Reading a nanobody interface one side chain at a time

A tyrosine on a helix, offering both an aromatic face and a hydroxyl, is the most distinctive residue of this site. It belongs to an ABM domain-containing protein from the Bacteroidota/Chlorobiota group, and the binder facing it is a nanobody. Nothing here is measured: the structures are predicted, and each effect comes from comparing one modelled interface with another.

The target sequence: MSIEYIRFKIGEEHQFNFVQAIREACKIIAAYPECLNYEIIQCEEDTTLFVWRIAWTSTDAHLNGFRKDKIFEPFYQLMQPFISFIQEMNHYNKIV

The starting nanobody: EVQLVESGGGLVQAGGSLRLSCVASGIGASVDQMAWYRQPPGNERDWVATILDEYTFYADSVKGRFTVSRDNAKNTLYLQMNSLEPEDTATYYCWDIRYLIWGQGTLVTVSS

Predicted structure:
């Protein structure tokens, strides 16, 4: 199991559209068999910061499965306005 | 570390064409997952085009006029810009999606 961790910095003027896009994008990844679960959370201390946490069966299933599947095209179209606001995007192994 | 260097910018008349290049270098460099952005004078960066493996995506304002391509042997990303308009005047940046790295930019000025 691989945890994808995506940190965004989204100015207040963009947040409504960001949340709407994320809701639709989550419908797409939820339909993909190798996506195990997801959540999107907002920082209490700085409300411009968001984390999208996505559990994949493996890093390979994300990068060589989902990213190369035709379902990725509508996902990218939804997310592309916000991709340049990413501050961190990595895969993590669960240690504890 | 990966570095990106854009080139090919310059002054062109409206209706003209330019080809921009972005050379990726360093350990792990590739041009498989890249984007072009532009920053008009006094404005925010706007998305132009993206290449993700076999997929290409374009902003509505450039569809049919701009084409993204790459040469993997040279680790070079290209942006072919045709039918240029004054509104295309901007500094153009390439961006590596995997590493979240920007190039330094190349200026394109389109005169009427």
């Amino acid at each position: 199991m691989s945890i994808e961790y995506i940190r965004f910095k989204i100015g207040e003027e963009h947040q409504f559209n960001f949340v709407q896009a994320i809701r639709e994008a989550c419908k797409i990844i939820a339909a993909y068999p190798e996506c195990l679960n997801y959540e999107i959370i907002q920082c209490e201390e700085d409300t411009t910061l968001f984390v999208w946490r996505i559990a994949w069966t493996s890093t390979d299933a994300h990068l060589n499965g989902f990213r190369k599947d035709k379902i990725f095209e509508p996902f990218y179209q939804l997310m592309q306005p916000f991709i340049s606001f990413i501050q961190e995007m990595n895969h993590y192994n669960k240690i504890v | 570390e990966v570095q990106l260097v854009e080139s090919g910018g310059g002054l062109v008349q409206a209706g003209g064409s330019l080809r921009l290049s972005c050379v990726a270098s360093g350990i792990g460099a590739s041009v498989d997952q890249m984007a072009w952005y532009r920053q008009p004078p006094g404005n925010e960066r706007d998305w132009v085009a993206t290449i993700l493996d076999e997929y290409t995506f374009y902003a509505d304002s450039v569809k049919g006029r701009f084409t993204v391509s790459r040469d993997n042997a040279k680790n070079t990303l290209y942006l072919q810009m045709n039918s240029l308009e004054p509104e295309d005047t901007a500094t153009y940046y390439c961006w590596d999606i995997r590493y979240l790295i920007w190039g330094q930019g190349t200026l394109v000025t389109v005169s009427s």

Numbering runs sequentially along each chain, without an antibody scheme. Each mutant is compared with the working design, the best so far, which is initially the starting nanobody.

What happens with T50I, in CDR2, where the binder's threonine lies against the target's Y76 and hydrogen bonds to it? Predicted binding is much weaker, and T50 stays. The mutant has no reliable placement on the target. Isoleucine keeps the branched shape but lacks the hydroxyl, which suggests that the hydrogen bond matters.

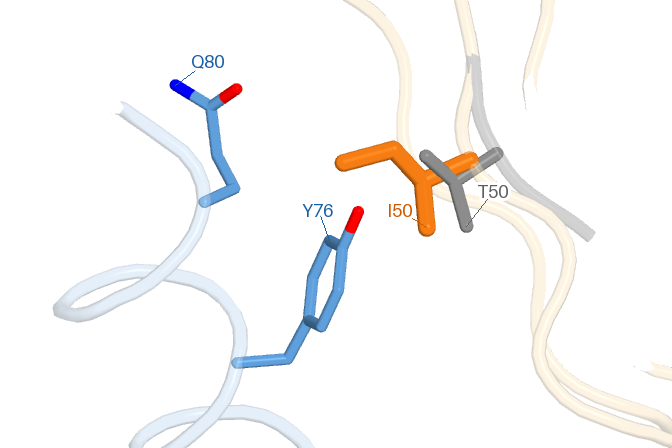
T50I laid onto the earlier pose near Y76 and Q80, with the old side chain gray, the new one orange and target residues blue. Dashes in these pictures mark polar contacts in a single prediction; the text follows the consensus of the predictions, so the two can differ.

How does L100H fare, given that this CDR3 leucine rests on the target's I86 and E88? The change is strongly disfavored by the calculation and is dropped. No trustworthy pose emerges, but a polar ring is plausibly a poor substitute for leucine beside the hydrophobic I86.

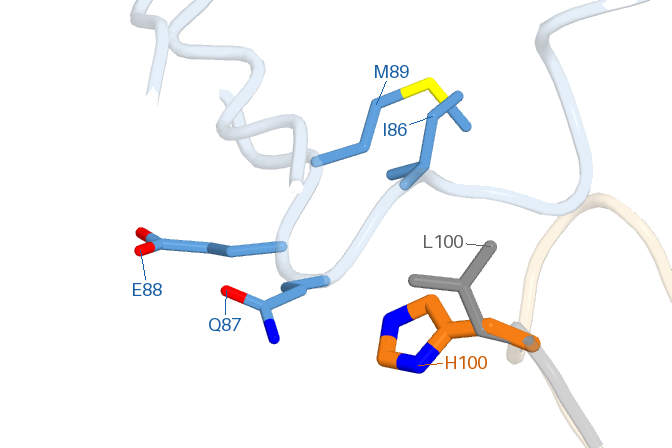
L100H laid onto the earlier pose, beside target I86, Q87, E88 and M89.

And W95S, which puts serine in place of a CDR3 tryptophan covering the target's I83 and S84? This is predicted to impair binding, so the tryptophan remains. The mutant's position is uncertain; presumably serine is too small to cover the same surface.

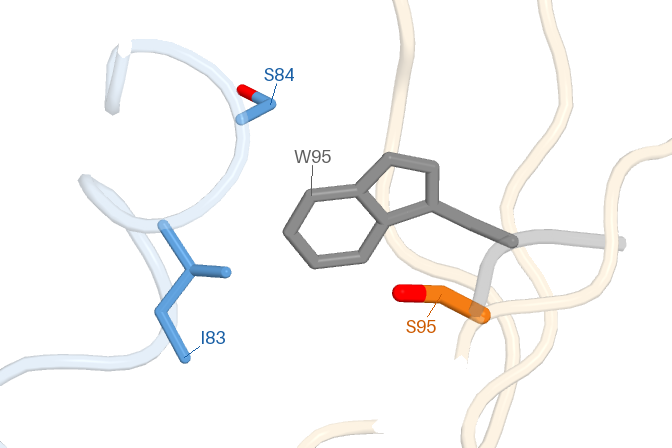
W95S with target I83 and S84.

What about Y55H, where a CDR2 tyrosine leans on the target's K68 and E73? Predicted binding is much stronger, and this mutant becomes the working design. Histidine keeps those contacts, reaches F72, and hydrogen bonds to E73 and the backbone of R67, although binder L100 loses touch with E88. A compact ring with polar nitrogens seems well matched to this recess.

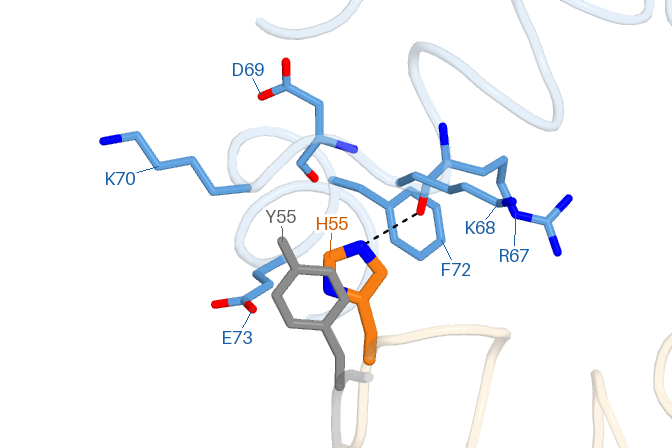
Y55H among target R67, K68, D69, K70, F72 and E73.

Next door in CDR2, E54 touches the target's K68 and forms a salt bridge with it. What does E54Q do? Predicted binding is essentially unchanged, and the change is not kept. Glutamine still touches K68 and hydrogen bonds to its backbone, so the charge appears dispensable.

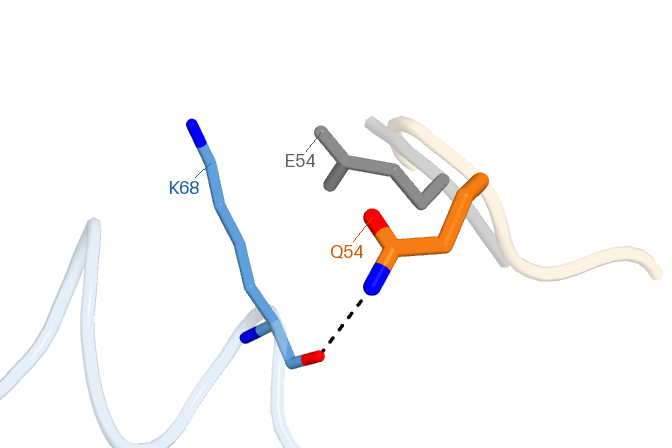
E54Q beside target K68.

What of the reverse swap, Q33E, where a CDR1 glutamine hydrogen bonds to the target's R67? The calculation has no real preference, and Q33 stays. Glutamate makes a salt bridge with R67, and binder L100 regains E88. The cost of taking a charge out of water may offset the new attraction.

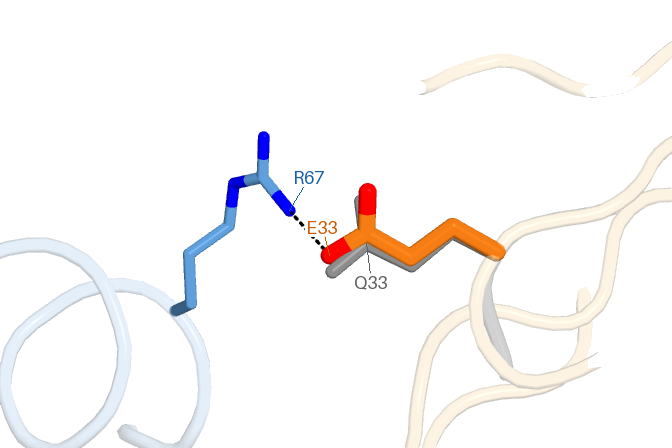
Q33E beside target R67.

What comes of M34R, at a CDR1 methionine with no lasting contact with the target? It is computed to be favorable and joins the working design. Arginine makes no steady contact either, though binder L52 now touches R67. The effect may be indirect, and the contacts do not explain it.

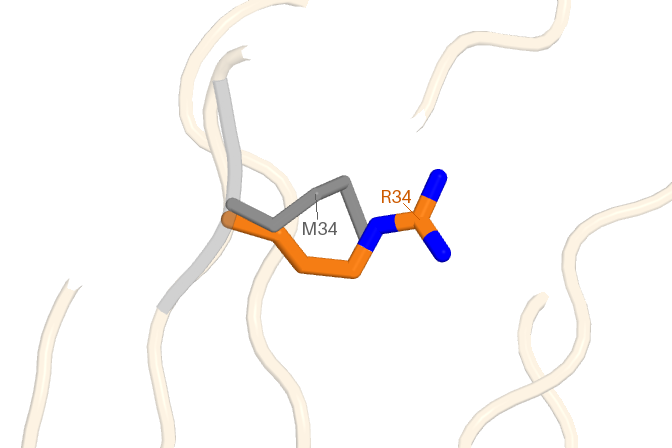
M34R, with no target residue near enough to draw.

In CDR2, F57 lies across the target's F72, E73 and Y76. How does F57V compare? Predicted binding is far weaker, and the mutant is set aside. It yields no dependable pose, probably because valine cannot span the patch that the ring covers.

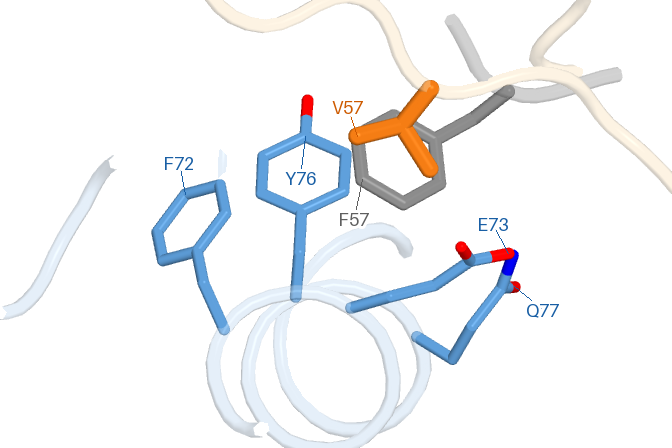
F57V facing target F72, E73, Y76 and Q77.

In the working design, E54 now only grazes the target's K68. What would E54P do? It is predicted to improve binding and is carried forward. Proline settles against K68, while binder L52 loses its contact with R67 and binder D53 its salt bridge to that arginine. Since glutamine makes little difference here, the gain may come from proline's ring stiffening the loop.

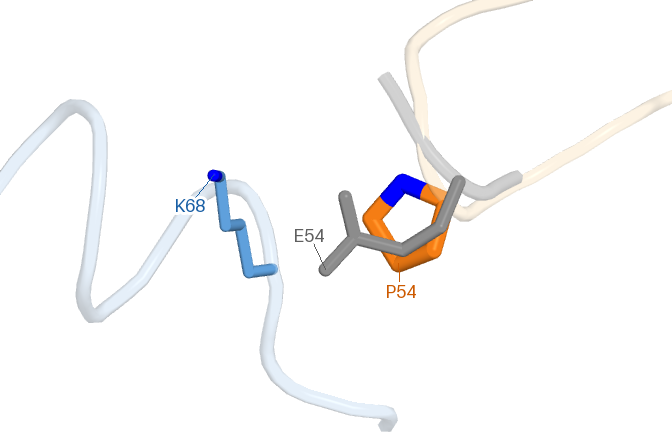
E54P beside target K68.

What about H55E? The binder's histidine currently touches K68, F72 and E73, hydrogen bonding to E73 and the backbones of R67 and D69. The change is computed to be highly unfavorable, so H55 stays. No convincing pose is found. Glutamate probably cannot donate those hydrogen bonds, and it would bring negative charge close to the target's E73.

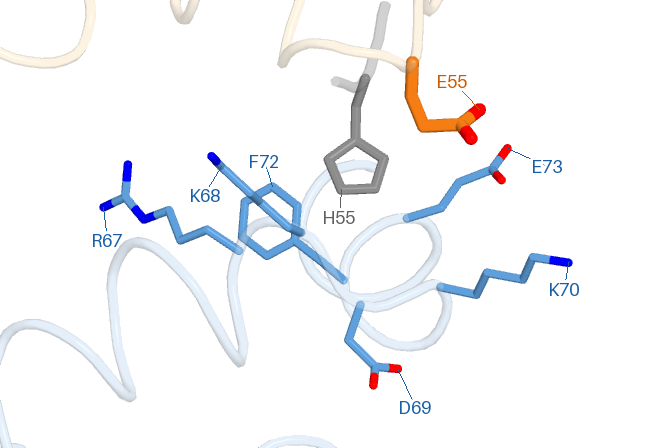
H55E among target R67, K68, D69, K70, F72 and E73.

How does F57L fare, with leucine replacing the ring that contacts the target's F72, E73 and Y76? Predicted binding is weaker, and F57 is retained. Leucine holds E73 and Y76 but misses F72, and binder W95 loses I83. Binder W47 gains Y76 and Q77, and binder E44 a hydrogen bond to H14, but these apparently do not make up for the losses.

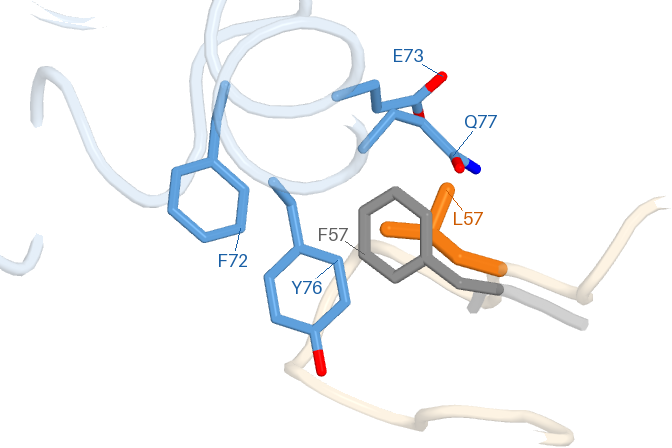
F57L facing target F72, E73, Y76 and Q77.

And F57Y, which adds a hydroxyl to that same ring? It is predicted to impair binding severely and is discarded. Tyrosine also keeps E73 and Y76 while missing F72, and binder H55 loses both its contact and its hydrogen bond with E73. The hydroxyl may force the ring to shift, disturbing the nearby histidine.

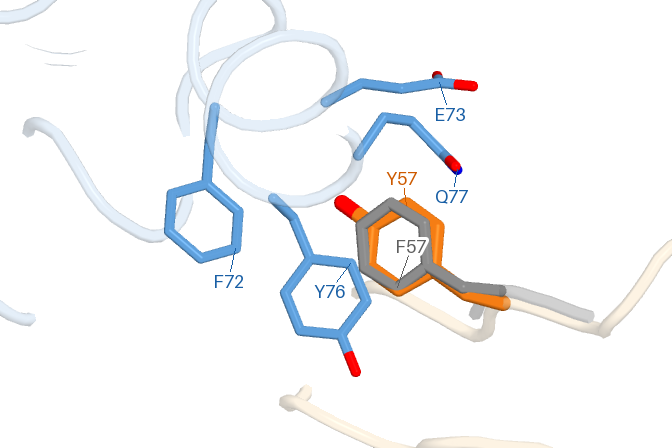
F57Y facing target F72, E73, Y76 and Q77.

What follows from D53E, lengthening a CDR2 aspartate that just brushes the target's K68? Predicted binding stays about level, so D53 remains. The new residue hydrogen bonds to R67 through its own backbone, which suggests that the longer side chain adds little.

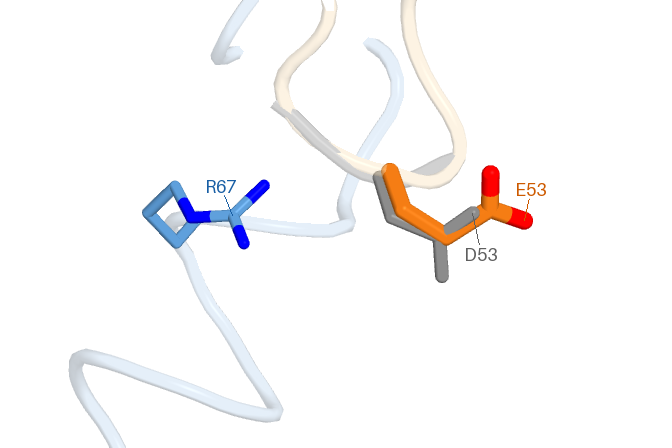
D53E beside target R67.

What if T50F sets an aromatic ring where threonine touches and hydrogen bonds to the target's Y76? The calculation heavily disfavors it, and the working design stands. Phenylalanine contacts Y76 without the hydrogen bond; binder I97 gains M89 while L100 loses Q87. As with isoleucine, the likely trouble is the missing hydroxyl, the added bulk, or both.

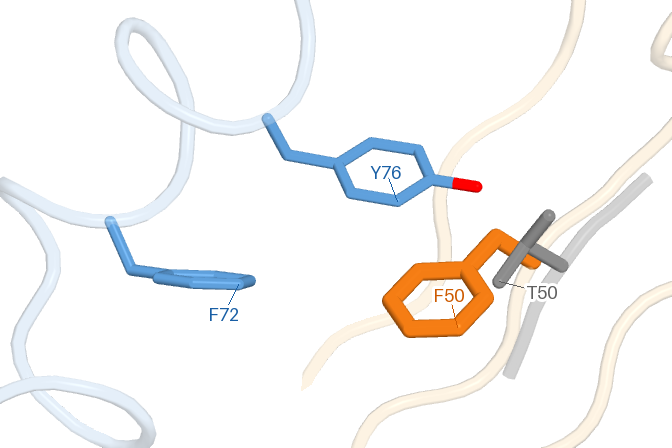
T50F near target F72 and Y76.

How about H55D, placing a short acid where histidine sits among the target's K68, F72 and E73 and hydrogen bonds to E73 and the nearby backbone? Predicted binding is much weaker, and histidine is kept. Again there is no reliable pose. With both acids faring alike, charge and the loss of the ring's hydrogen bonds are likelier causes than length.

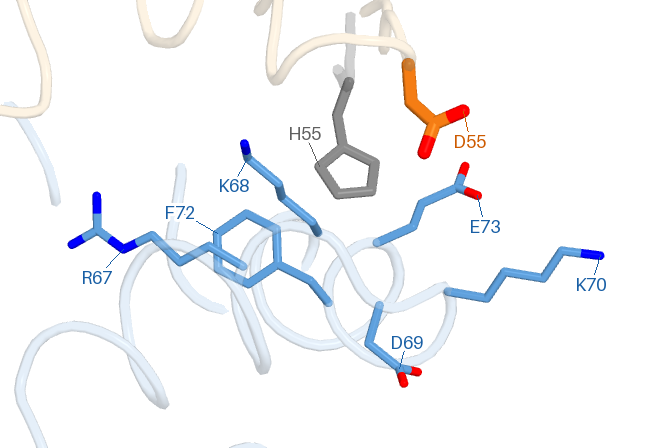
H55D among target R67, K68, D69, K70, F72 and E73.

What does W95T do, exchanging the tryptophan over the target's I83 and S84 for threonine? It is computed to be very unfavorable and is not adopted. Threonine makes no steady contact with the target, although binder L52 regains R67. Taken with serine, this suggests that the position needs a large side chain.

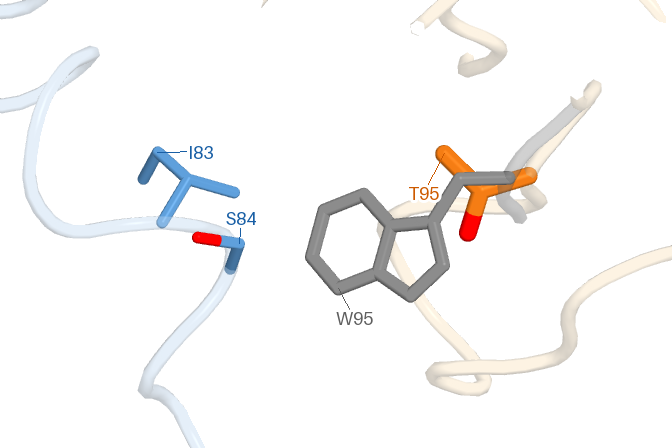
W95T with target I83 and S84.

And L100D, where the binder's leucine now spans the target's I86, Q87 and E88? It is predicted to impair binding greatly, so L100 stays. Aspartate finds no lasting partner, and the pose shifts. On the binder, Y37 leaves S84, W47 moves from Q80 to S84, T50 trades its Y76 hydrogen bond for contact with I83, and Q33 hydrogen bonds to the backbone of M89. Like histidine, aspartate probably suits I86 poorly, and E88 may also repel it.

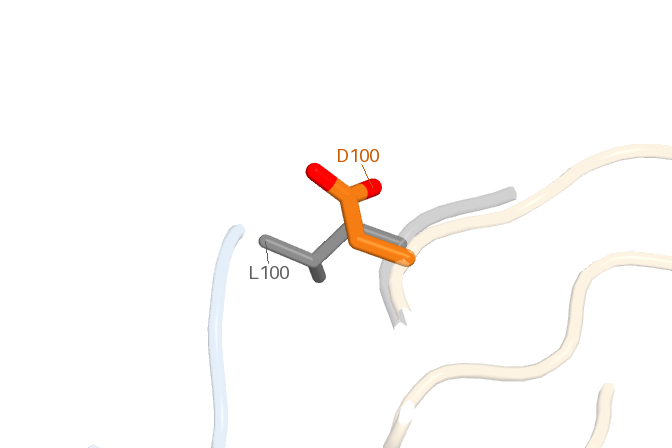
L100D with the old binder laid onto the new pose and no target residue near enough to draw.

The best design overall carries Y55H, M34R and E54P. Its modelled interface is confident, and its predicted binding is far stronger than that of the starting nanobody.

Its sequence: EVQLVESGGGLVQAGGSLRLSCVASGIGASVDQRAWYRQPPGNERDWVATILDPHTFYADSVKGRFTVSRDNAKNTLYLQMNSLEPEDTATYYCWDIRYLIWGQGTLVTVSS

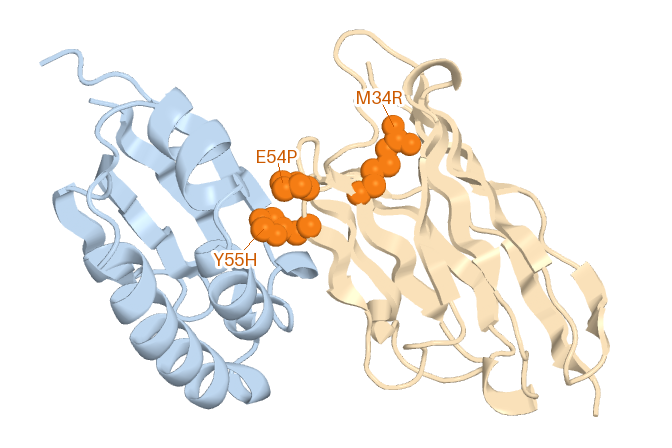
The whole final complex, with the target pale blue, the binder pale orange, and the side chains from Y55H, M34R and E54P as orange spheres.

What, then, does this target want from a binder? The predictions favor a CDR2 fitted closely to the surface from R67 to Y76: a small hydroxyl-bearing side chain at 50 for Y76, histidine at 55 to hydrogen bond with E73 and the target backbone, and phenylalanine at 57 across F72, E73 and Y76. In CDR3 they favor large hydrophobic residues, with tryptophan at 95 over I83 and S84 and leucine at 100 against I86 through E88. Binder L52 and the framework's Y37, W47 and W102 also make contact, but are untested.

Proline at 54 and arginine at 34 are favored too, for less certain reasons, while salt bridges from 33 or 54 bring no clear predicted gain. The calculations argue against bulkier nonpolar residues at 50, acids at 55, aliphatic residues or an added hydroxyl at 57, small residues at 95, and polar or charged ones at 100.